# Fitting a nanobody around a target tyrosine

A tyrosine on a helix is the landmark of this site on an archaeal Nitrosopumilus output domain-containing protein. The starting nanobody gathers its CDR1 and CDR2 loops around that residue, while CDR3 reaches toward a nearby methionine and its neighbors. Every structure and effect described here is predicted by a model, and none has been measured in the lab.

Target sequence: MVENKGIPSSQELVAIAIEDALNEMGDPTLEIVSNRLFQEYRCSLLDCADHPDYLANVLKEIFGYAHIAIVEKIRNNLGEFAYEEPVEEFVRVLSK

Starting nanobody: EVQLVESGGGLVQAGGSLRLSCAASGFTVSGAYMDWYRQAPGKQRVVVASAISGRPPEYSNSVKGRFTISRDNAKNTVYLQMNSLKPEDTAVYYCAAFFTDPVTGKLRFYWGQGTQVTVSS

Computed backbone of the complex, before any changes:
């Protein structure tokens, strides 16, 4: 079945950026972060667009200082979309 | 081949001290983000100490002031000095490394096998 693809929502853009960054690091990373988000906050990757503070907390808990590099990769994966609301707010809060 | 081998765990009385070692091979500890994690039975694995060159080490609130992460770059080894140990410090302790692969530019993440620390009251 072939579906028409429209412009991704801000939630979809954010989720893709997170997935791409974590998949770059190797196989268990995405699962670990996703499970922790769900366990601690009942939060999916799609929900992270509305909850950058939850993602930031989880990344710091799991990775310590390495969360800085992960956040930078997420920001870079968003590219020019990082300057458009609501993604701009997500990036601003995640980067604090 | 990247390897992290923890040692120095064991059984210790409350109030005592242990020093954990993490011998690294396949990468240089001075160029990596280096962490110590612990996992108590039935609990999630959590970071307790985190270090990167050029920044002061960071610690979880539960261990701050009692634990110290350090590096010996000549031995390619990271340490966790654990003082004033408490029964709630009982866990498997893991060394972890994060670094950018110089060939691919990708951030890579590795765990050690862990070393058991048991603190009796």
């Amino acid at each position: 079945m072939v579906e028409n693809k429209g412009i991704p929502s801000s939630q979809e853009l954010v989720a893709i950026a997170i997935e791409d960054a974590l998949n770059e690091m190797g196989d268990p990373t995405l699962e670990i972060v996703s499970n922790r988000l769900f366990q601690e906050y009942r939060c999916s990757l799609l929900d992270c667009a509305d909850h950058p503070d939850y993602l930031a907390n989880v990344l710091k808990e799991i990775f310590g200082y390495a969360h800085i590099a992960i956040v930078e990769k997420i920001r870079n994966n968003l590219g020019e979309f990082a300057y458009e609301e609501p993604v701009e707010e997500f990036v601003r809060v995640l980067s604090k | 081949e990247v390897q992290l081998v923890e040692s120095g765990g064991g059984l210790v009385q409350a109030g005592g001290s242990l020093r954990l070692s993490c011998a690294a091979s396949g990468f240089t500890v001075s160029g990596a983000y280096m962490d110590w994690y612990r996992q108590a039975p039935g609990k999630q694995r959590v970071v307790v100490a985190s270090a990167i060159s050029g920044r002061p080490p960071e610690y979880s609130n539960s261990v701050k002031g009692r634990f110290t992460i350090s590096r010996d770059n000549a031995k390619n080894t990271v340490y966790l000095q654990m003082n004033s140990l408490k029964p709630e410090d009982t866990a498997v302790y893991y060394c972890a490394a994060f670094f950018t692969d110089p060939v691919t530019g990708k951030l890579r993440f590795y765990w050690g096998q862990g070393t058991q620390v048991t603190v009796s009251s």

Residues are numbered sequentially along each chain, not by an antibody scheme. Each step edits the best nanobody so far, called the working design.

## Step 1: Valine in place of Ile52

The binder's Ile52, in CDR2, rests against target Tyr65. Valine here is favored by the calculation and enters the working design. It touches the same tyrosine, so the shorter branched side chain may simply fit more comfortably.

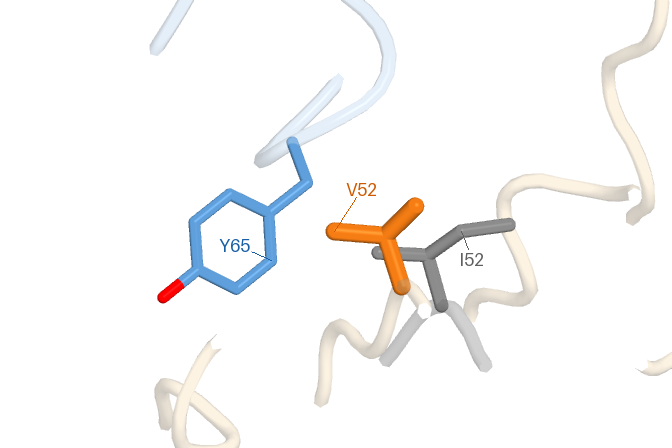
Valine (orange) in place of Ile52 (gray), beside target Tyr65 (blue). The close-ups each come from a single predicted structure, whose polar contacts are dashed; only those that persist from model to model count as bonds in the text.

## Step 2: Asparagine in place of Leu107, serine in place of Arg108

In CDR3, Leu107 lies against target Met25, Ala69 and Ile70, and its backbone hydrogen-bonds to target Glu24, which Arg108 only grazes. Predicted binding is weaker with this pair. Asn107 adds a hydrogen bond to Glu24 but gives up leucine's nonpolar contacts, probably a poor trade. Ser108 finds no lasting partner.

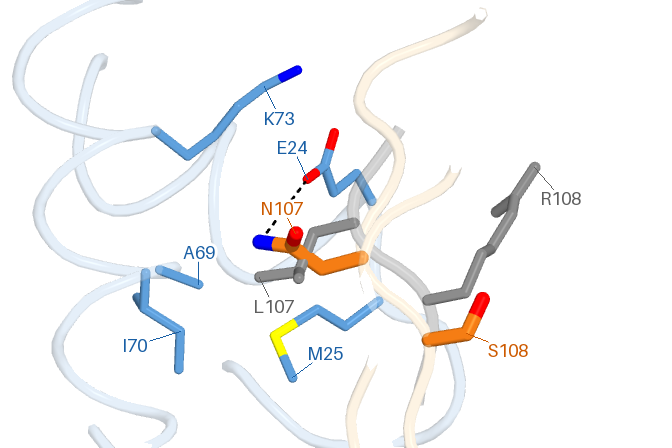
Asparagine and serine at 107 and 108, near target Glu24, Met25, Ala69 and Ile70.

## Step 3: Threonine in place of Ser53

Ser53 of CDR2 has no consistent contact with the target. Threonine is predicted to be tolerated, with no real gain, so serine stays. The new side chain also sits clear of the target, which likely explains the indifference.

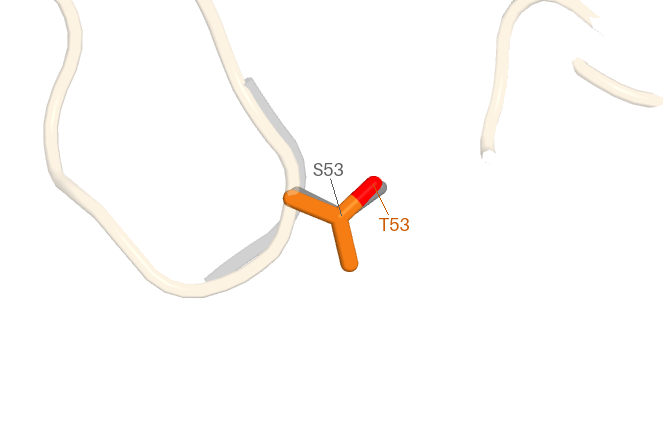
Threonine in place of Ser53, with no target residue close enough to draw.

## Step 4: Phenylalanine in place of Ser50, valine in place of Leu107

Ser50 of CDR2 sits against target Gly64 and hydrogen-bonds to the backbone of Tyr65, while Leu107 covers the patch around target Met25. The pair is strongly disfavored, and the model finds no reliable binding arrangement. Phenylalanine may crowd the target backbone, or valine may fall short of the patch.

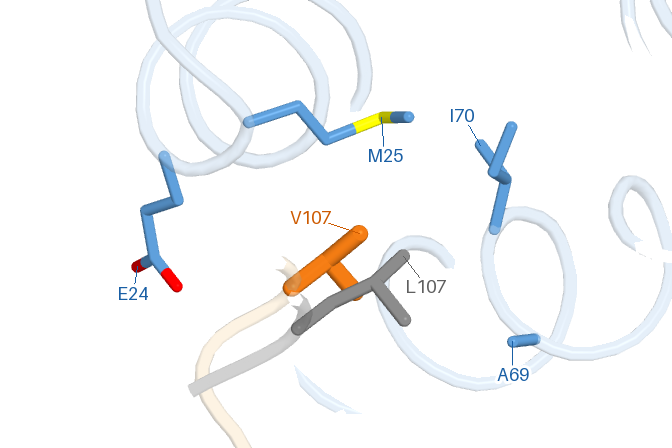
Valine in place of Leu107, with target Glu24, Met25, Ala69 and Ile70.

## Step 5: Proline in place of both Ser50 and Glu58

In CDR2, Ser50 bonds to the backbone of target Tyr65, and Glu58 leans on the same residue. The predicted effect is sharply negative, leaving the complex uncertain. Proline lacks serine's hydroxyl and restricts the backbone, so either edit could distort this part of the binder.

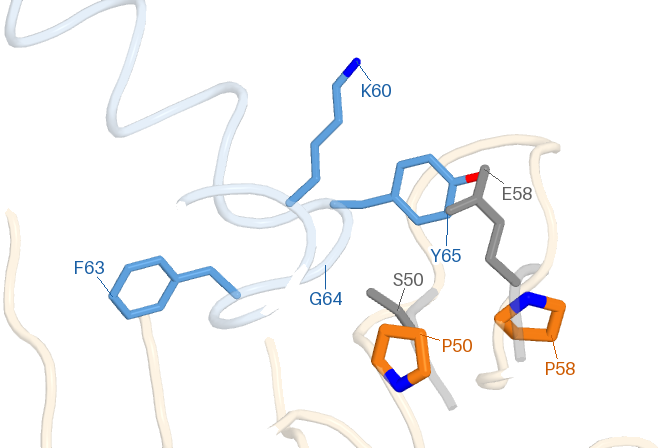
Prolines at 50 and 58, near target Lys60, Phe63, Gly64 and Tyr65.

## Step 6: Methionine in place of Arg55, asparagine in place of Lys106

Arg55 in CDR2 touches target Tyr65 and Ile68, and Lys106 in CDR3 touches target Glu24. Predicted binding is essentially unchanged, and neither edit is kept. Met55 holds Tyr65 but lets go of Ile68, Asn106 still meets Glu24, and binder Glu58 gains a hydrogen bond to Tyr65. Neither positive charge seems essential.

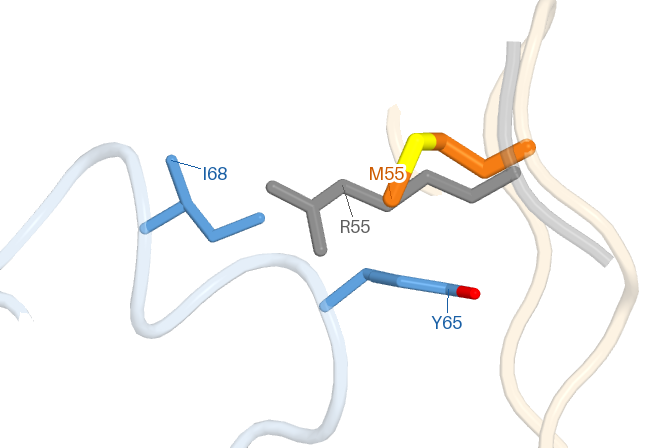
Methionine in place of Arg55, beside target Tyr65 and Ile68.

## Step 7: Valine in place of Tyr33, asparagine in place of Lys106

Tyr33 of CDR1 spans target Tyr65, Ala66, Ile68 and Ala69, while Lys106 meets target Glu24. These edits are expected to hurt. Val33 reaches only Tyr65 and Ala66, and binder Arg55 loses Ile68. Asn106 keeps its contact and was part of a tolerated pair, making the missing ring the likelier cause.

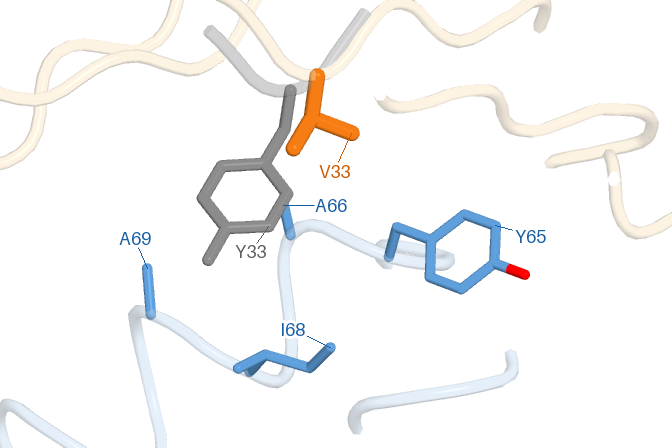
Valine in place of Tyr33, facing target Tyr65, Ala66, Ile68 and Ala69.

## Step 8: Tyrosine in place of Ser50

This edit changes only Ser50, which nestles against target Gly64 and the Tyr65 backbone. It is predicted to be very damaging, and no convincing complex emerges. A space suited to serine probably cannot hold an aromatic ring, even one bearing a hydroxyl.

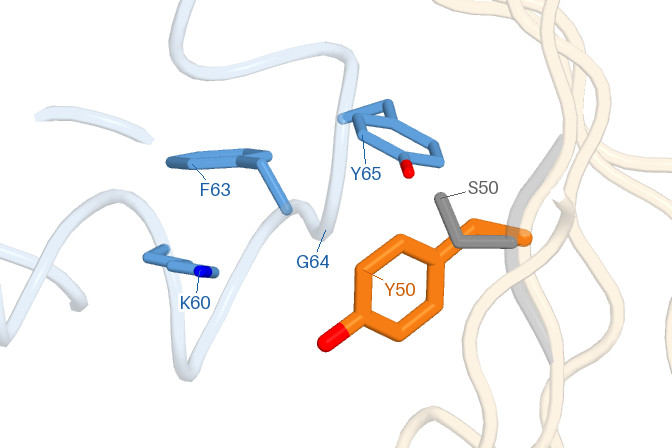
Tyrosine in place of Ser50, overlaid on the earlier pose near target Gly64 and Tyr65.

## Step 9: Tyrosine in place of Arg55, leucine in place of Phe98

Arg55 lies along target Tyr65 and Ile68, and Phe98 of CDR3 meets target Met25, Phe63 and Ala66. Predicted binding is stronger, and both edits join the working design.

Tyr55 keeps the Tyr65 contact, while Leu98 exchanges Phe63 for target Ala69 and Ile70. Binder Phe109 now settles on Met25 and Phe63, and Leu107 reaches target Lys73. The smaller leucine may let CDR3 pack more closely, though the two edits' contributions cannot be separated.

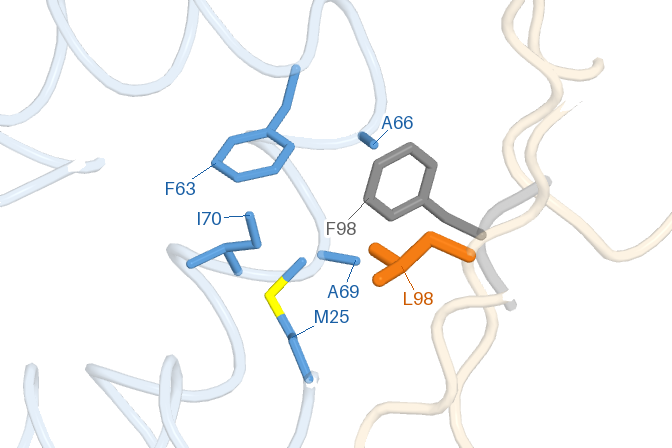
Leucine in place of Phe98, among target Met25, Phe63, Ala66, Ala69 and Ile70.

## Step 10: Methionine in place of Ser50

In the updated working design, Ser50 still bonds to the backbone of target Tyr65. The calculation strongly disfavors methionine and cannot place the binder with confidence. Though flexible, methionine is probably too long, and it has no hydroxyl for that bond.

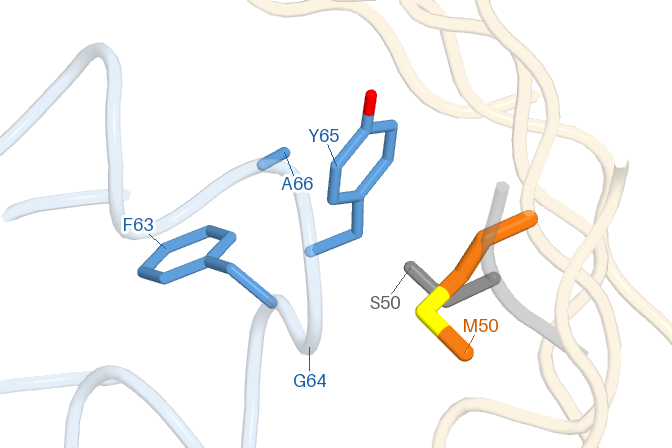
Methionine in place of Ser50, near target Phe63, Gly64, Tyr65 and Ala66.

## Step 11: Tryptophan in place of Tyr33, valine in place of Leu98

Tyr33 covers the target helix from Tyr65 to Ala69, and Leu98 touches target Met25, Ala66, Ala69 and Ile70. The predicted effect is negative. Trp33 misses target Ile68, and Val98 loses Ala69 and Ile70. New framework contacts with target Arg36 apparently do not offset the thinner coverage of the helix.

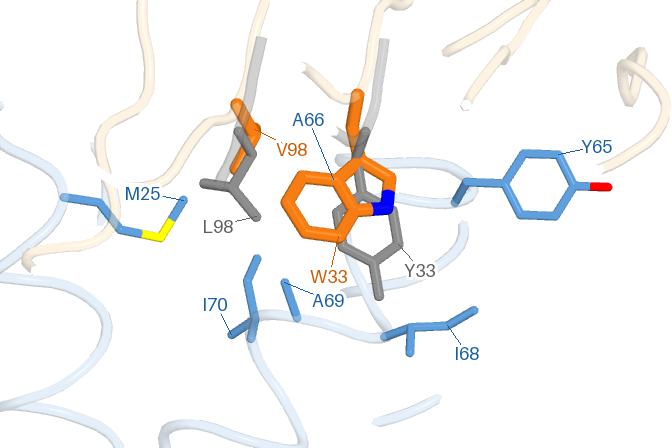
Tryptophan at 33 and valine at 98, with target Met25, Tyr65, Ile68, Ala69 and Ile70.

## Step 12: Arginine in place of Leu107

The Leu107 side chain now sits among target Met25, Ala69, Ile70 and Lys73. Arginine is expected to hurt badly, and the model settles on no dependable pose. A long, positive side chain is likely a poor match for a greasy patch bordered by lysine.

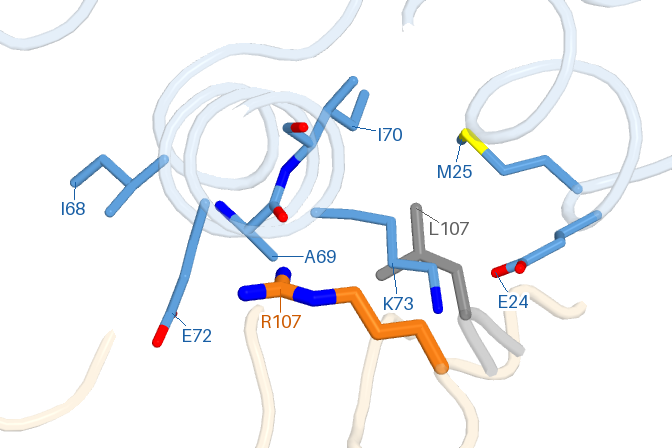
Arginine in place of Leu107, overlaid on the earlier pose near target Met25, Ala69, Ile70 and Lys73.

## Step 13: Lysine in place of Ser50

Lysine replaces the small side chain that bonds to the backbone of target Tyr65. Predicted binding is far weaker, with no trustworthy structure to inspect. Lysine can donate hydrogen bonds, so size is again a plausible obstacle, perhaps along with the cost of burying a charge.

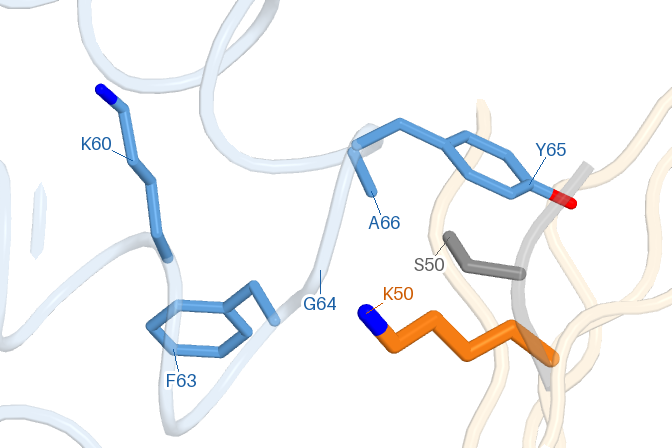
Lysine in place of Ser50, near target Lys60, Gly64 and Tyr65.

## Step 14: Methionine in place of Glu58, aspartate in place of Lys106

Glu58 touches and hydrogen-bonds to target Tyr65, and Lys106 lies against target Glu24. The predicted effect is neutral, so the working design stands. Met58 contacts target Gly64 and Tyr65, while Asp106 brings a like charge close to Glu24. Added packing may balance the repulsion and lost bond, or both positions may just be permissive.

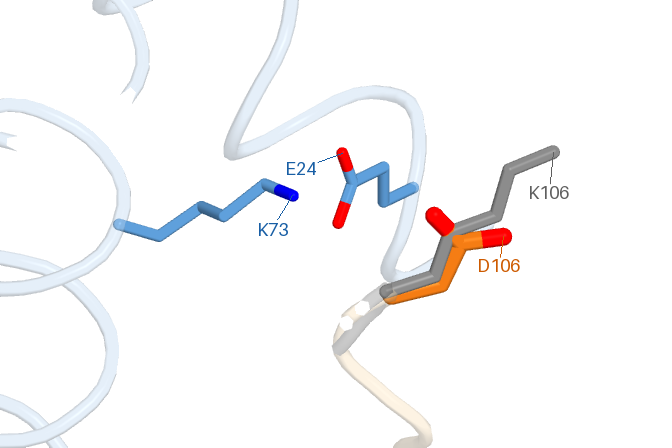
Aspartate in place of Lys106, beside target Glu24 and Lys73.

## Step 15: Methionine in place of Val52, valine in place of Leu107

Val52 touches target Tyr65, and Leu107 fills the patch around target Met25. Together the edits are predicted to be severely damaging, and the binder's placement becomes unclear. Valine at 107 also features in step 4, which casts suspicion on it, but methionine could equally crowd the tyrosine.

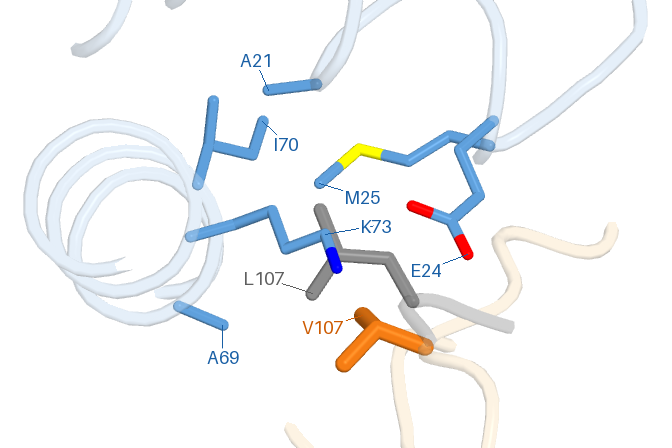
Valine in place of Leu107, near target Met25, Ala69, Ile70 and Lys73.

## Step 16: Tyrosine in place of Asp35, alanine in place of Pro57

Asp35 of CDR1 only brushes target Phe63 and Ala66, as Pro57 of CDR2 does target Tyr65. The calculation disfavors the pair.

Tyr35 presses on Phe63 and bonds to its backbone, Ala57 makes no lasting contact, and CDR3 gains hydrogen bonds. However, binder Tyr33 loses target Ile68 and Ala69, and Ser50 loses its bond to Tyr65. The added ring may shift the binder away from more valuable contacts.

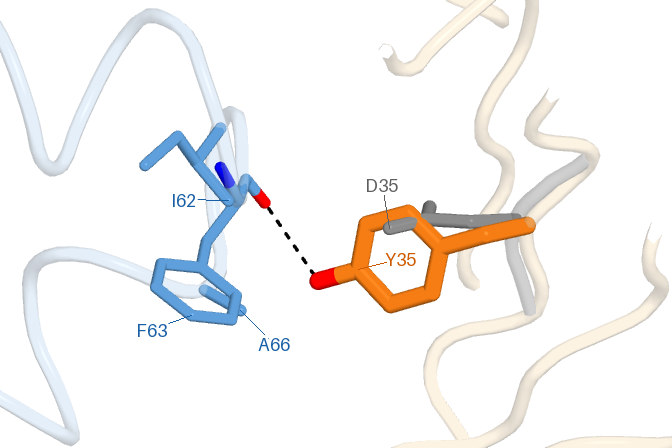
Tyrosine in place of Asp35 near target Ile62, Phe63 and Ala66, with the old binder overlaid on the new pose.

## Step 17: Valine in place of Leu98, isoleucine in place of Phe109

Within CDR3, Leu98 touches target Met25, Ala66, Ala69 and Ile70, and Phe109 touches target Met25 and Phe63. This pair is predicted to be advantageous and is carried forward.

Val98 keeps only Met25 and Ala66, and the loop releases target Lys73. Ile109 retains phenylalanine's partners, the backbones of binder Leu107 and Ile109 now hydrogen-bond to that of Met25, and Arg108 bonds to the backbone of target Glu24. Smaller side chains may allow this closer pairing. Valine at 98 was part of a disfavored pair in step 11, so it cannot be credited alone.

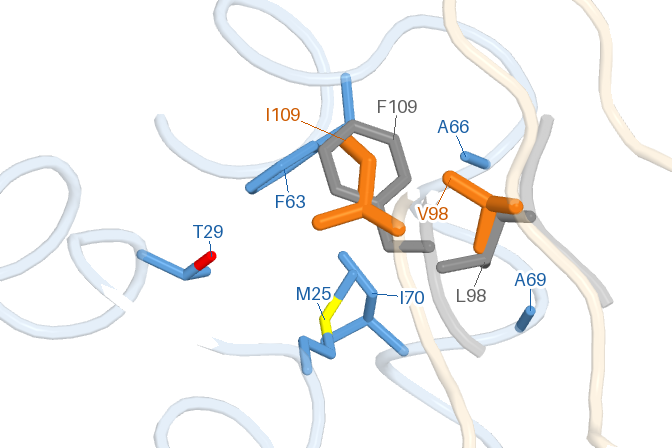
Valine at 98 and isoleucine at 109, with target Met25, Phe63 and Ala66.

## Step 18: Glutamate in place of Tyr33, glycine in place of Leu107

Tyr33 lies across the helix bearing target Tyr65, while Leu107 engages target Met25 through both side chain and backbone. The predicted effect is strongly negative, with no credible bound structure. Stripping nonpolar surface from both loops probably leaves too little to hold the target.

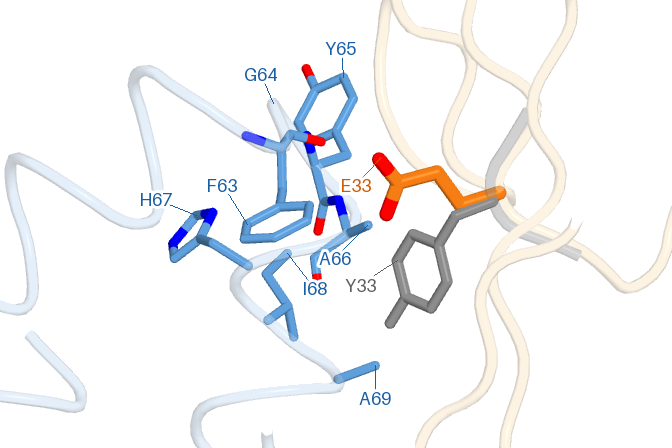
Glutamate in place of Tyr33, overlaid on the earlier pose near target Tyr65, Ala66, Ile68 and Ala69.

## Step 19: Isoleucine in place of Leu107, lysine in place of Arg108

Leu107 contacts target Met25, Ala69 and Ile70, and both it and Arg108 hydrogen-bond to target Glu24. These conservative edits are expected to hurt and are not kept. The bonds to Glu24 survive and Ile107 touches more of the target, but the backbone pairing with Met25 disappears. Isoleucine branches closer to the backbone than leucine does, which may nudge the loop out of line.

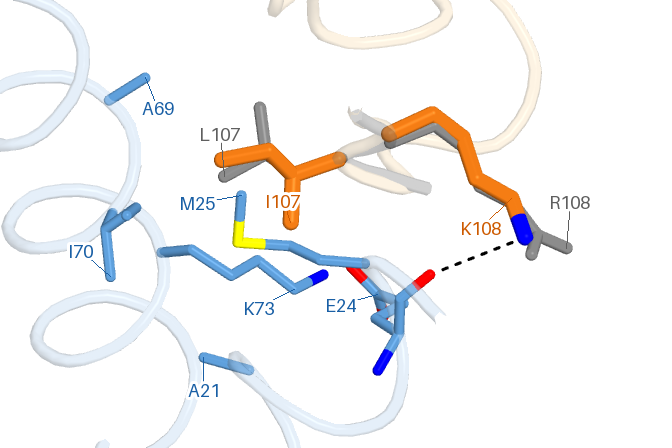
Isoleucine and lysine at 107 and 108, near target Glu24, Met25, Ala69, Ile70 and Lys73.

## What this target wants from a binder

The best design overall: EVQLVESGGGLVQAGGSLRLSCAASGFTVSGAYMDWYRQAPGKQRVVVASAVSGYPPEYSNSVKGRFTISRDNAKNTVYLQMNSLKPEDTAVYYCAAVFTDPVTGKLRIYWGQGTQVTVSS

It carries valine in place of Ile52, tyrosine in place of Arg55, valine in place of Phe98 and isoleucine in place of Phe109. The calculation favors it over the start by a wide margin and models its interface confidently.

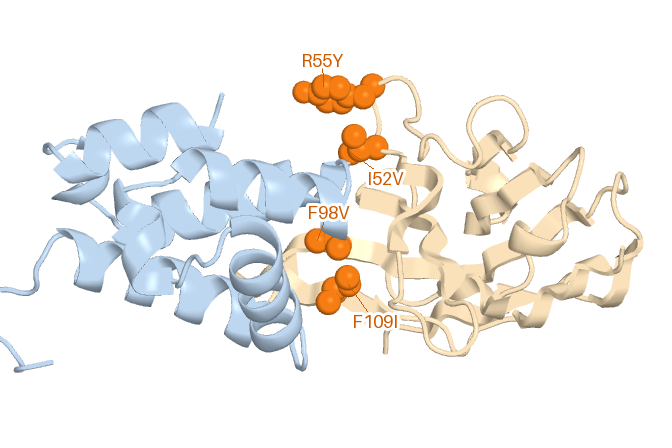
The whole final complex, with the target pale blue, the binder pale orange and side chains that differ from the start as orange spheres.

Around target Tyr65, the predictions favor a close-fitting collar of binder residues: Tyr33 across the helix, a compact Val52, Tyr55 alongside, and Ser50 bonded to the target backbone. Every variant that replaces this serine is strongly disfavored. Binder Pro56 and Glu58 also hydrogen-bond to the tyrosine, while framework Tyr37 and Gln44 bond to the target's Ile62 backbone and Arg36, respectively.

Around target Met25, they favor leucine at binder position 107, supported by modest aliphatic side chains at 98 and 109 and a CDR3 backbone close enough to pair with the target's. Binder positions 53, 55 and 106 look more forgiving.

The predictions argue against bulk at 50, polar or charged side chains at 107, and giving up Tyr33. They also caution against collecting new contacts at the expense of hydrogen bonds to the backbone of target Tyr65 or Met25.